# A nanobody interface on the phosphocarrier protein HPr

The site examined on the bacterial phosphocarrier protein HPr posed a problem of mixed chemistry. Its helices presented small and nonpolar side chains among charged ones, and a neighbouring strand offered backbone groups for hydrogen bonding. A binder had to cover this surface while compensating the polar groups it removed from water.

The target sequence was: MAERSVQIVNKHGLHARPAAEVVKAASRFKADITICRDDLEVNGKSIMGVMMLAAEFGATITLRATGPDADDALEALTTLVASRFGEA

The starting nanobody was: EVQLLESGGGEVQPGGSLRLSCAASGFTISDYPMSWYRQAPGKQREWVSTISRHGYTFYAESVKGRFTISRDNAKNTLYLQMSSLRAEDTAVYYCAKNVEIYDRIRNITEVIPYWGQGTLVTVKP

All structures and binding effects described here were inferred by computation, not measured. Residues were numbered sequentially along each chain, without an antibody numbering scheme.

In the starting model, the binder's CDR2 loop and nearby framework lay against the target's helices, CDR1 touched target E75, and CDR3 reached from the helical surface to the strand spanning target R4 to Q7. Each trial ranked a variant against the parent, meaning the best design up to that point.

## CDR1 and CDR3 beside the helix

In trial 1, P33Y yielded a far looser predicted binder. The CDR1 proline had rested against target E75, whereas the tyrosine variant could not be placed reliably. A large ring may not have fitted so near the helix, or the loop may have needed proline's rigidity.

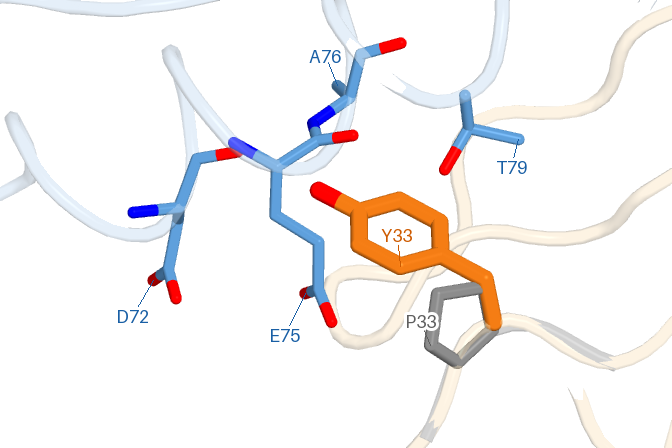
P33Y is laid onto the parent's pose, with the old side chain in gray, the new one in orange and target D72, E75, A76 and T79 in blue. Only one of the repeated predictions is pictured each time, with dashes for its possible hydrogen bonds; the discussion ignores those that don't recur across predictions.

With V111F made in trial 2, the binder was expected to bind much worse. Valine had nestled against target T78 and A82, and no dependable pose emerged with phenylalanine, plausibly for lack of room. The starting design remained the parent.

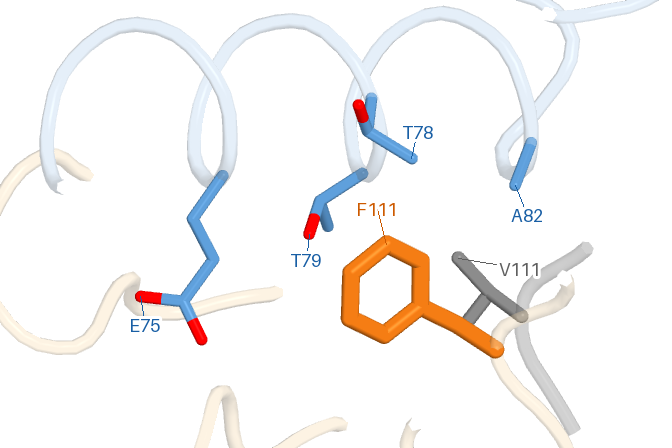
V111F is overlaid on the parent's pose beside target E75, T78, T79 and A82.

## CDR2 on the helical face

Trial 3 evaluated F58L, which was predicted to bind more strongly than the parent. Phenylalanine had touched target A25, A76 and L80. Leucine met target T79 instead, and binder E61 lost its salt bridge to target R17. These contacts did not readily explain the gain, although a smaller side chain may have seated more easily. The change was kept.

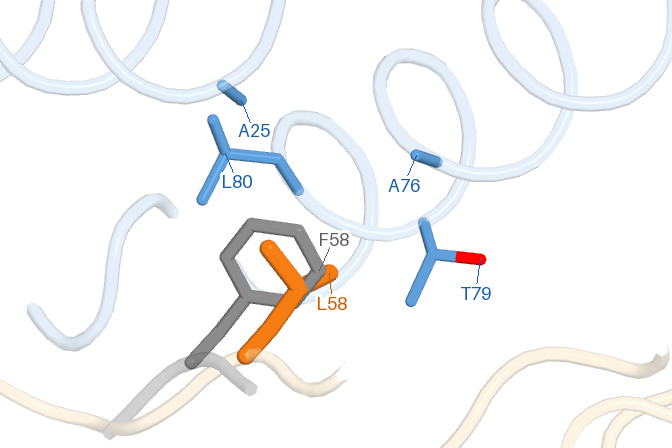
F58L is shown with target A25, A76, T79 and L80.

S52L, applied in trial 4, gave a tighter modelled binder. Serine had only grazed target E75, while leucine lay against E75, A76 and T79. It probably buried the methyl and methylene groups on this stretch of helix more fully, and it was carried forward.

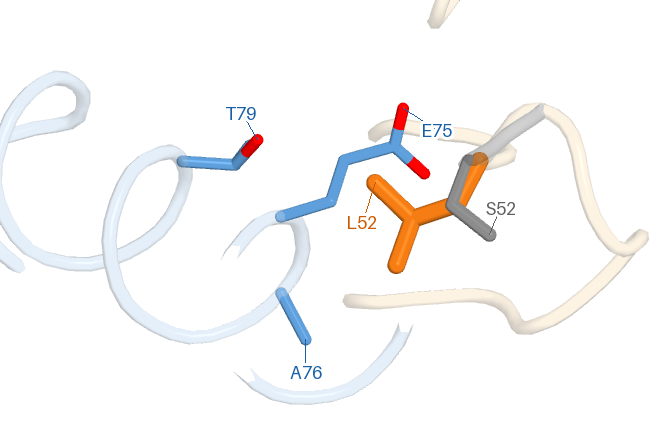
S52L is shown with target E75, A76 and T79.

When T50N was made in trial 5, predicted binding became far worse. Both side chains touched target T79, but binder Y56 lost contact with target F29. A polar amide may have suited this spot less well than threonine's methyl group, disturbing the loop nearby.

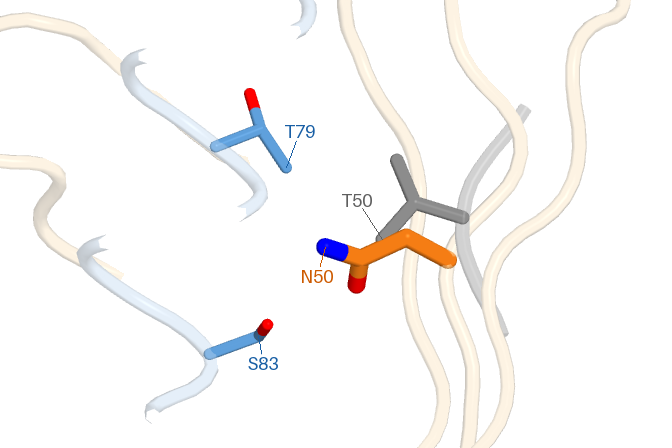
T50N appears beside target T79 and S83.

Trial 6 tested L58Y, and computed binding was much weaker than the parent's. Leucine's contact with target T79 gave way to an uncertain pose. Since phenylalanine had been accommodated earlier, tyrosine's hydroxyl may have been costly to bury, or binder L52 may now have left less room for a ring.

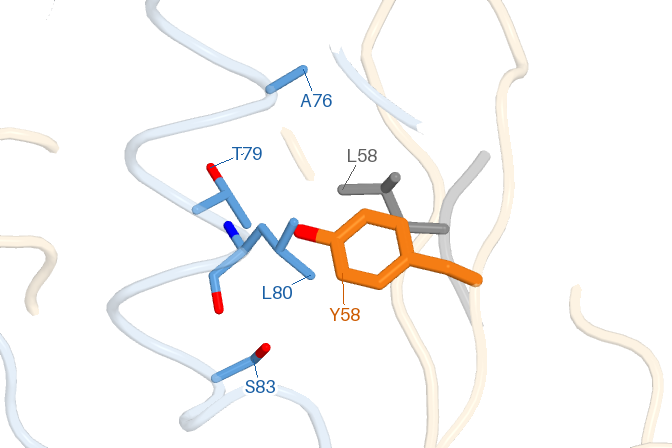
L58Y appears with target A76, T79, L80 and S83.

## CDR3 at the target's strand

E100K, in trial 7, produced a far looser predicted binder. Glutamate had lain against target R4 and formed a salt bridge with it, and the lysine variant had no reliable pose. Reversing the charge probably turned attraction into repulsion.

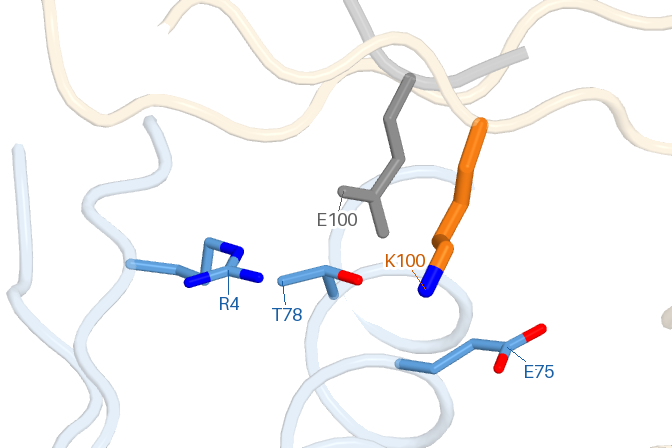
E100K is shown with target R4, E75 and T78.

With T109E in trial 8, the nanobody was expected to bind much worse. The threonine's backbone had hydrogen-bonded to that of target S5, but the variant could not be positioned with confidence. Glutamate has the same backbone groups, so the loss may have reflected its greater length, its charge or its weaker preference for an extended conformation.

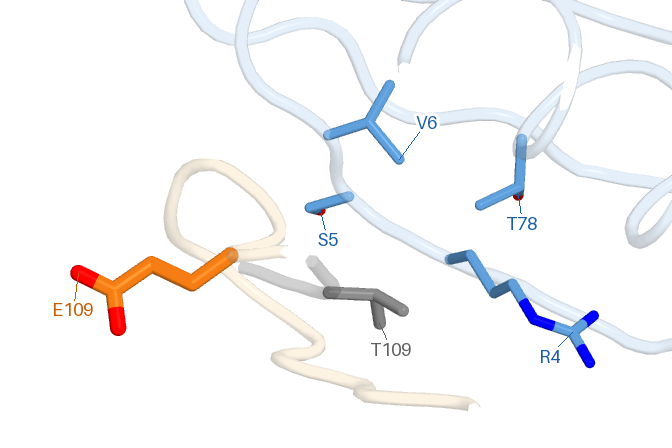
T109E is laid onto the parent's pose near target R4, S5, V6 and T78.

Trial 9 evaluated E100M, which was modelled as binding far more weakly than the parent. Methionine settled against target E75 and T78 and no longer engaged R4. That packing apparently could not replace the ion pair.

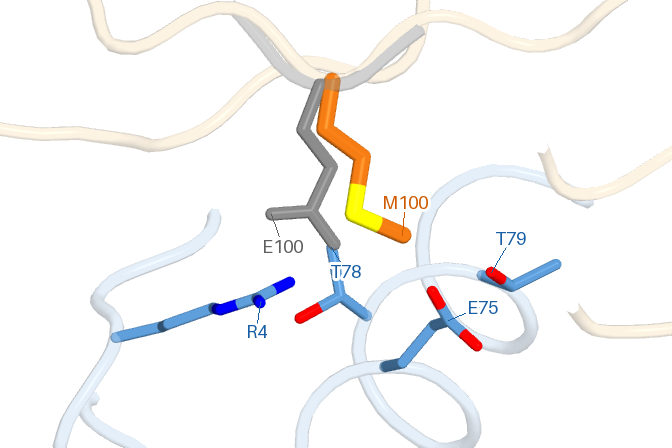
E100M appears among target R4, E75, T78 and T79.

E100F, applied in trial 10, yielded a predicted binder roughly equivalent to the parent. Phenylalanine also gave up the salt bridge and touched target E75 and T78, but it stayed against R4. Aromatic rings can associate favorably with arginine, so the variants together suggested that engaging R4 mattered more than carrying a negative charge. The parent kept E100.

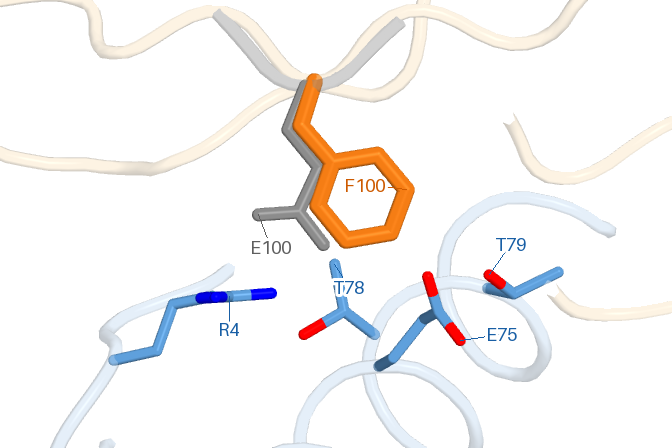
E100F is drawn with target R4, E75, T78 and T79.

## Around the tip of CDR2

When Y56Q was made in trial 11, computed binding fell sharply. Glutamine still touched target R28 and F29 but lacked tyrosine's hydrogen bond to R28. Either that bond or the ring's broad, rigid surface may have been the important loss.

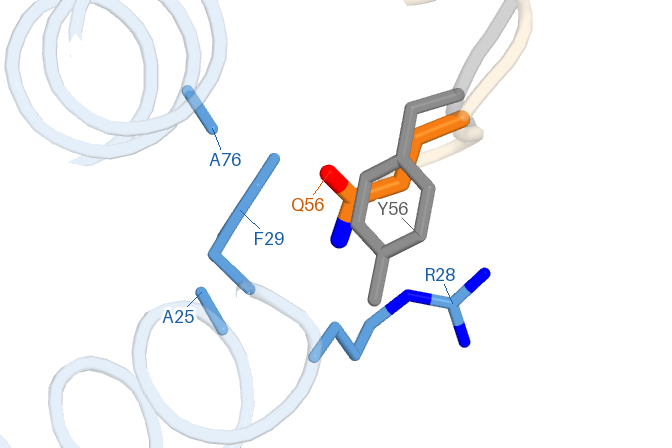
Y56Q is shown with target A25, R28, F29 and A76.

Trial 12 tested R53A, predicted to bind much more weakly than the parent. Arginine had held target E75 through packing, a salt bridge and a backbone hydrogen bond, and alanine left the pose unresolved. The pairing with E75 seemingly outweighed arginine's closeness to the like charge of target R4.

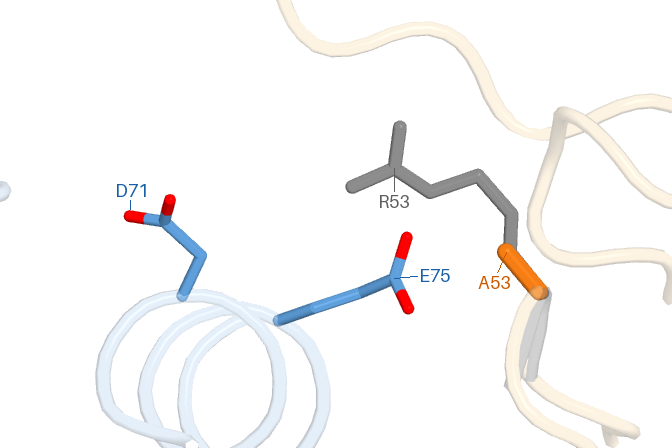
R53A appears beside target D71 and E75.

In trial 13, L52W gave a far looser modelled binder. Leucine had fitted against target E75, A76 and T79, whereas tryptophan produced no trustworthy placement. The indole was probably too large for the space.

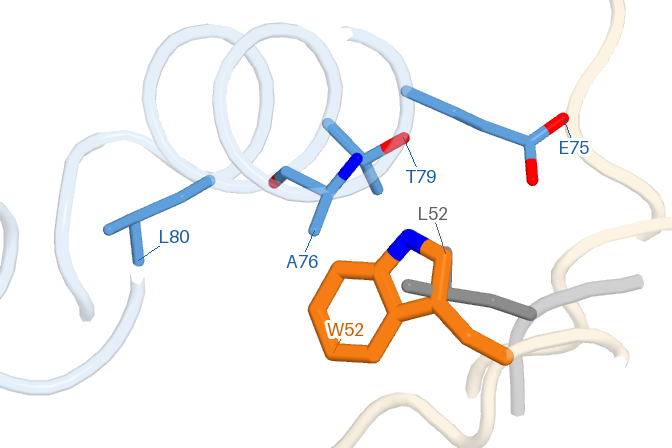
L52W is drawn with target E75, A76, T79 and L80.

With H54N made in trial 14, the binder was expected to bind better. Asparagine touched target D72 as histidine had, and a backbone hydrogen bond appeared between binder T57 and target R28. The smaller residue, which is common in turns, may have let the loop settle more favorably. This variant became the parent.

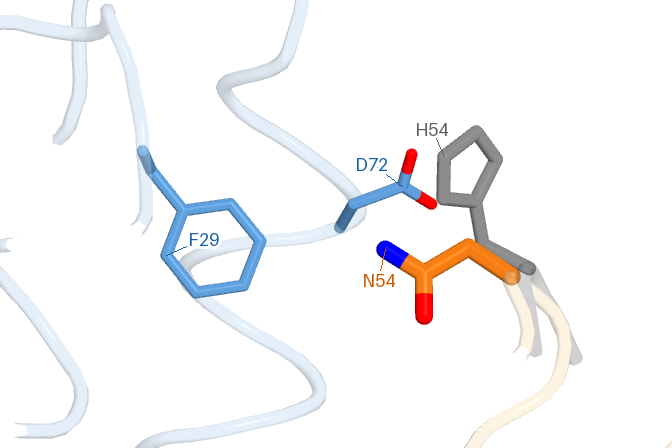
H54N is shown with target F29 and D72.

Trial 15 evaluated L52Y, whose predicted binding was far weaker than the parent's. Tyrosine kept leucine's contacts with target E75 and A76, left T79, reached F29 and D72, and hydrogen-bonded to E75. The pose shifted, however: binder T50 came away from target T79, and binder R53 gained bonds to target D72 while losing its packing and backbone hydrogen bond at E75. As with tryptophan, bulk was the likely cause, and the new contacts did not appear to repay the displacement.

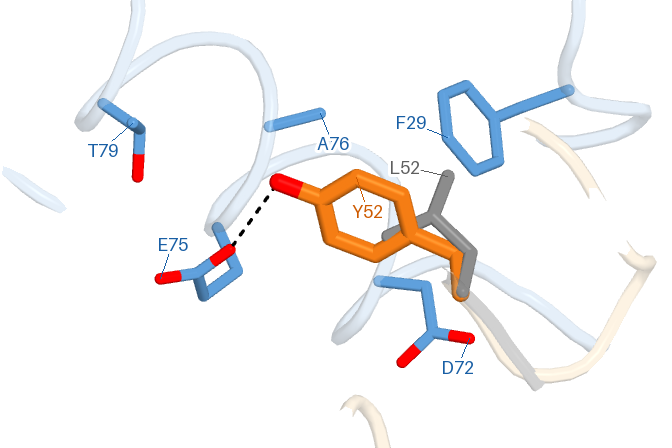
L52Y is shown with the parent laid onto the new pose, near target F29, D72, E75, A76 and T79.

## CDR3 near the end of the helix

P113Y, applied in trial 16, yielded a tighter predicted binder. Proline had made no consistent contact, and tyrosine only brushed target A82 and S83. Elsewhere, binder W47 gained contact with target L80, and binder E100 replaced binder V111 against target T78. The benefit may therefore have come indirectly, through a small reseating of the interface. The change was retained.

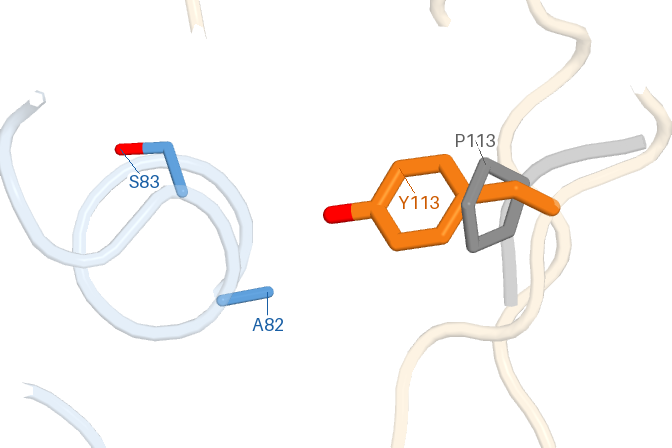
P113Y appears beside target A82 and S83.

## CDR2 and CDR3 along the helix

When R53N was made in trial 17, expected binding became much worse. Arginine had been salt-bridged and hydrogen-bonded to target E75, and the asparagine variant found no secure pose. Together with the alanine result, this suggested a need for arginine's reach or charge that polarity alone did not meet.

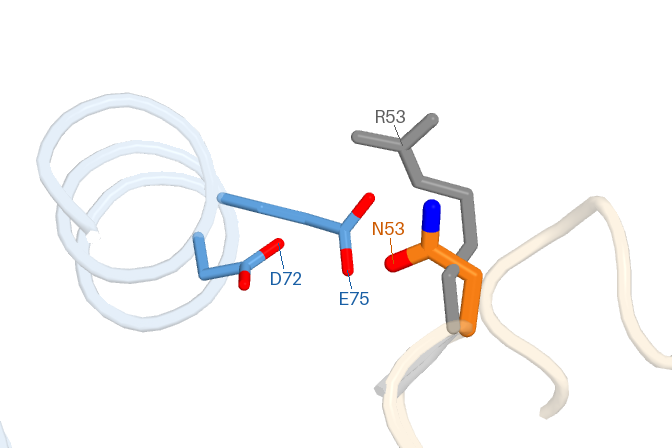
R53N is overlaid on the parent's pose beside target D72 and E75.

Trial 18 tested V111P, computed to bind far more weakly than the parent. Proline kept valine's contact with target A82, and binder I108 gained one with target V6, but binder E100 lost its packing against target R4 and T78. Proline's constrained backbone may have reshaped CDR3 at the expense of that residue.

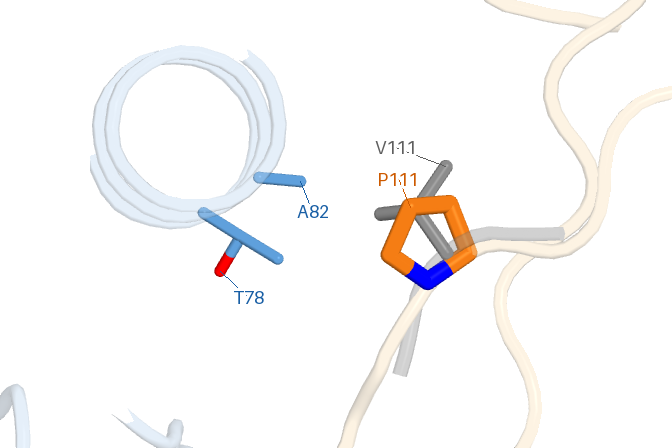
V111P is drawn with target T78 and A82.

## The interface as a whole

The highest-ranked design combined F58L, S52L, H54N and P113Y. It was predicted to bind far better than the start, and its interface was modelled with confidence.

Its sequence was: EVQLLESGGGEVQPGGSLRLSCAASGFTISDYPMSWYRQAPGKQREWVSTILRNGYTLYAESVKGRFTISRDNAKNTLYLQMSSLRAEDTAVYYCAKNVEIYDRIRNITEVIYYWGQGTLVTVKP

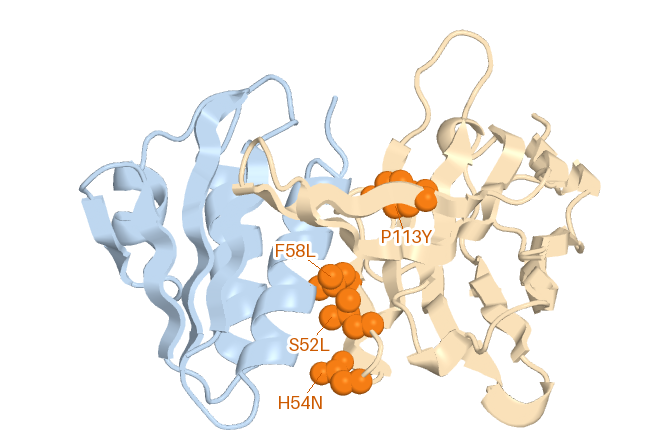
The final complex is shown with the target in pale blue, the binder in pale orange and the side chains that differ from the start as orange spheres.

Against the target helix from E75 to A82, the predictions favored compact, largely nonpolar binder side chains: leucine at 52 and 58, proline at 33, threonine at 50 and valine at 111. Around this core they favored partners for the target's charged residues, namely arginine at binder position 53 for target E75, tyrosine at 56 for target R28 and neighbouring F29, and glutamate or phenylalanine at 100 for target R4. Threonine was preferred at binder position 109, where the backbone paired with target S5, as were asparagine at 54 and tyrosine at 113, perhaps for their effects on loop seating.

The predictions disfavored the aromatic rings tried at binder positions 33, 52, 58 and 111, amides at 50 and 56, short neutral residues at 53, lysine or methionine at 100, glutamate at 109 and proline at 111. Overall, they favored a binder that covered the helix without crowding it and kept the surrounding charges engaged.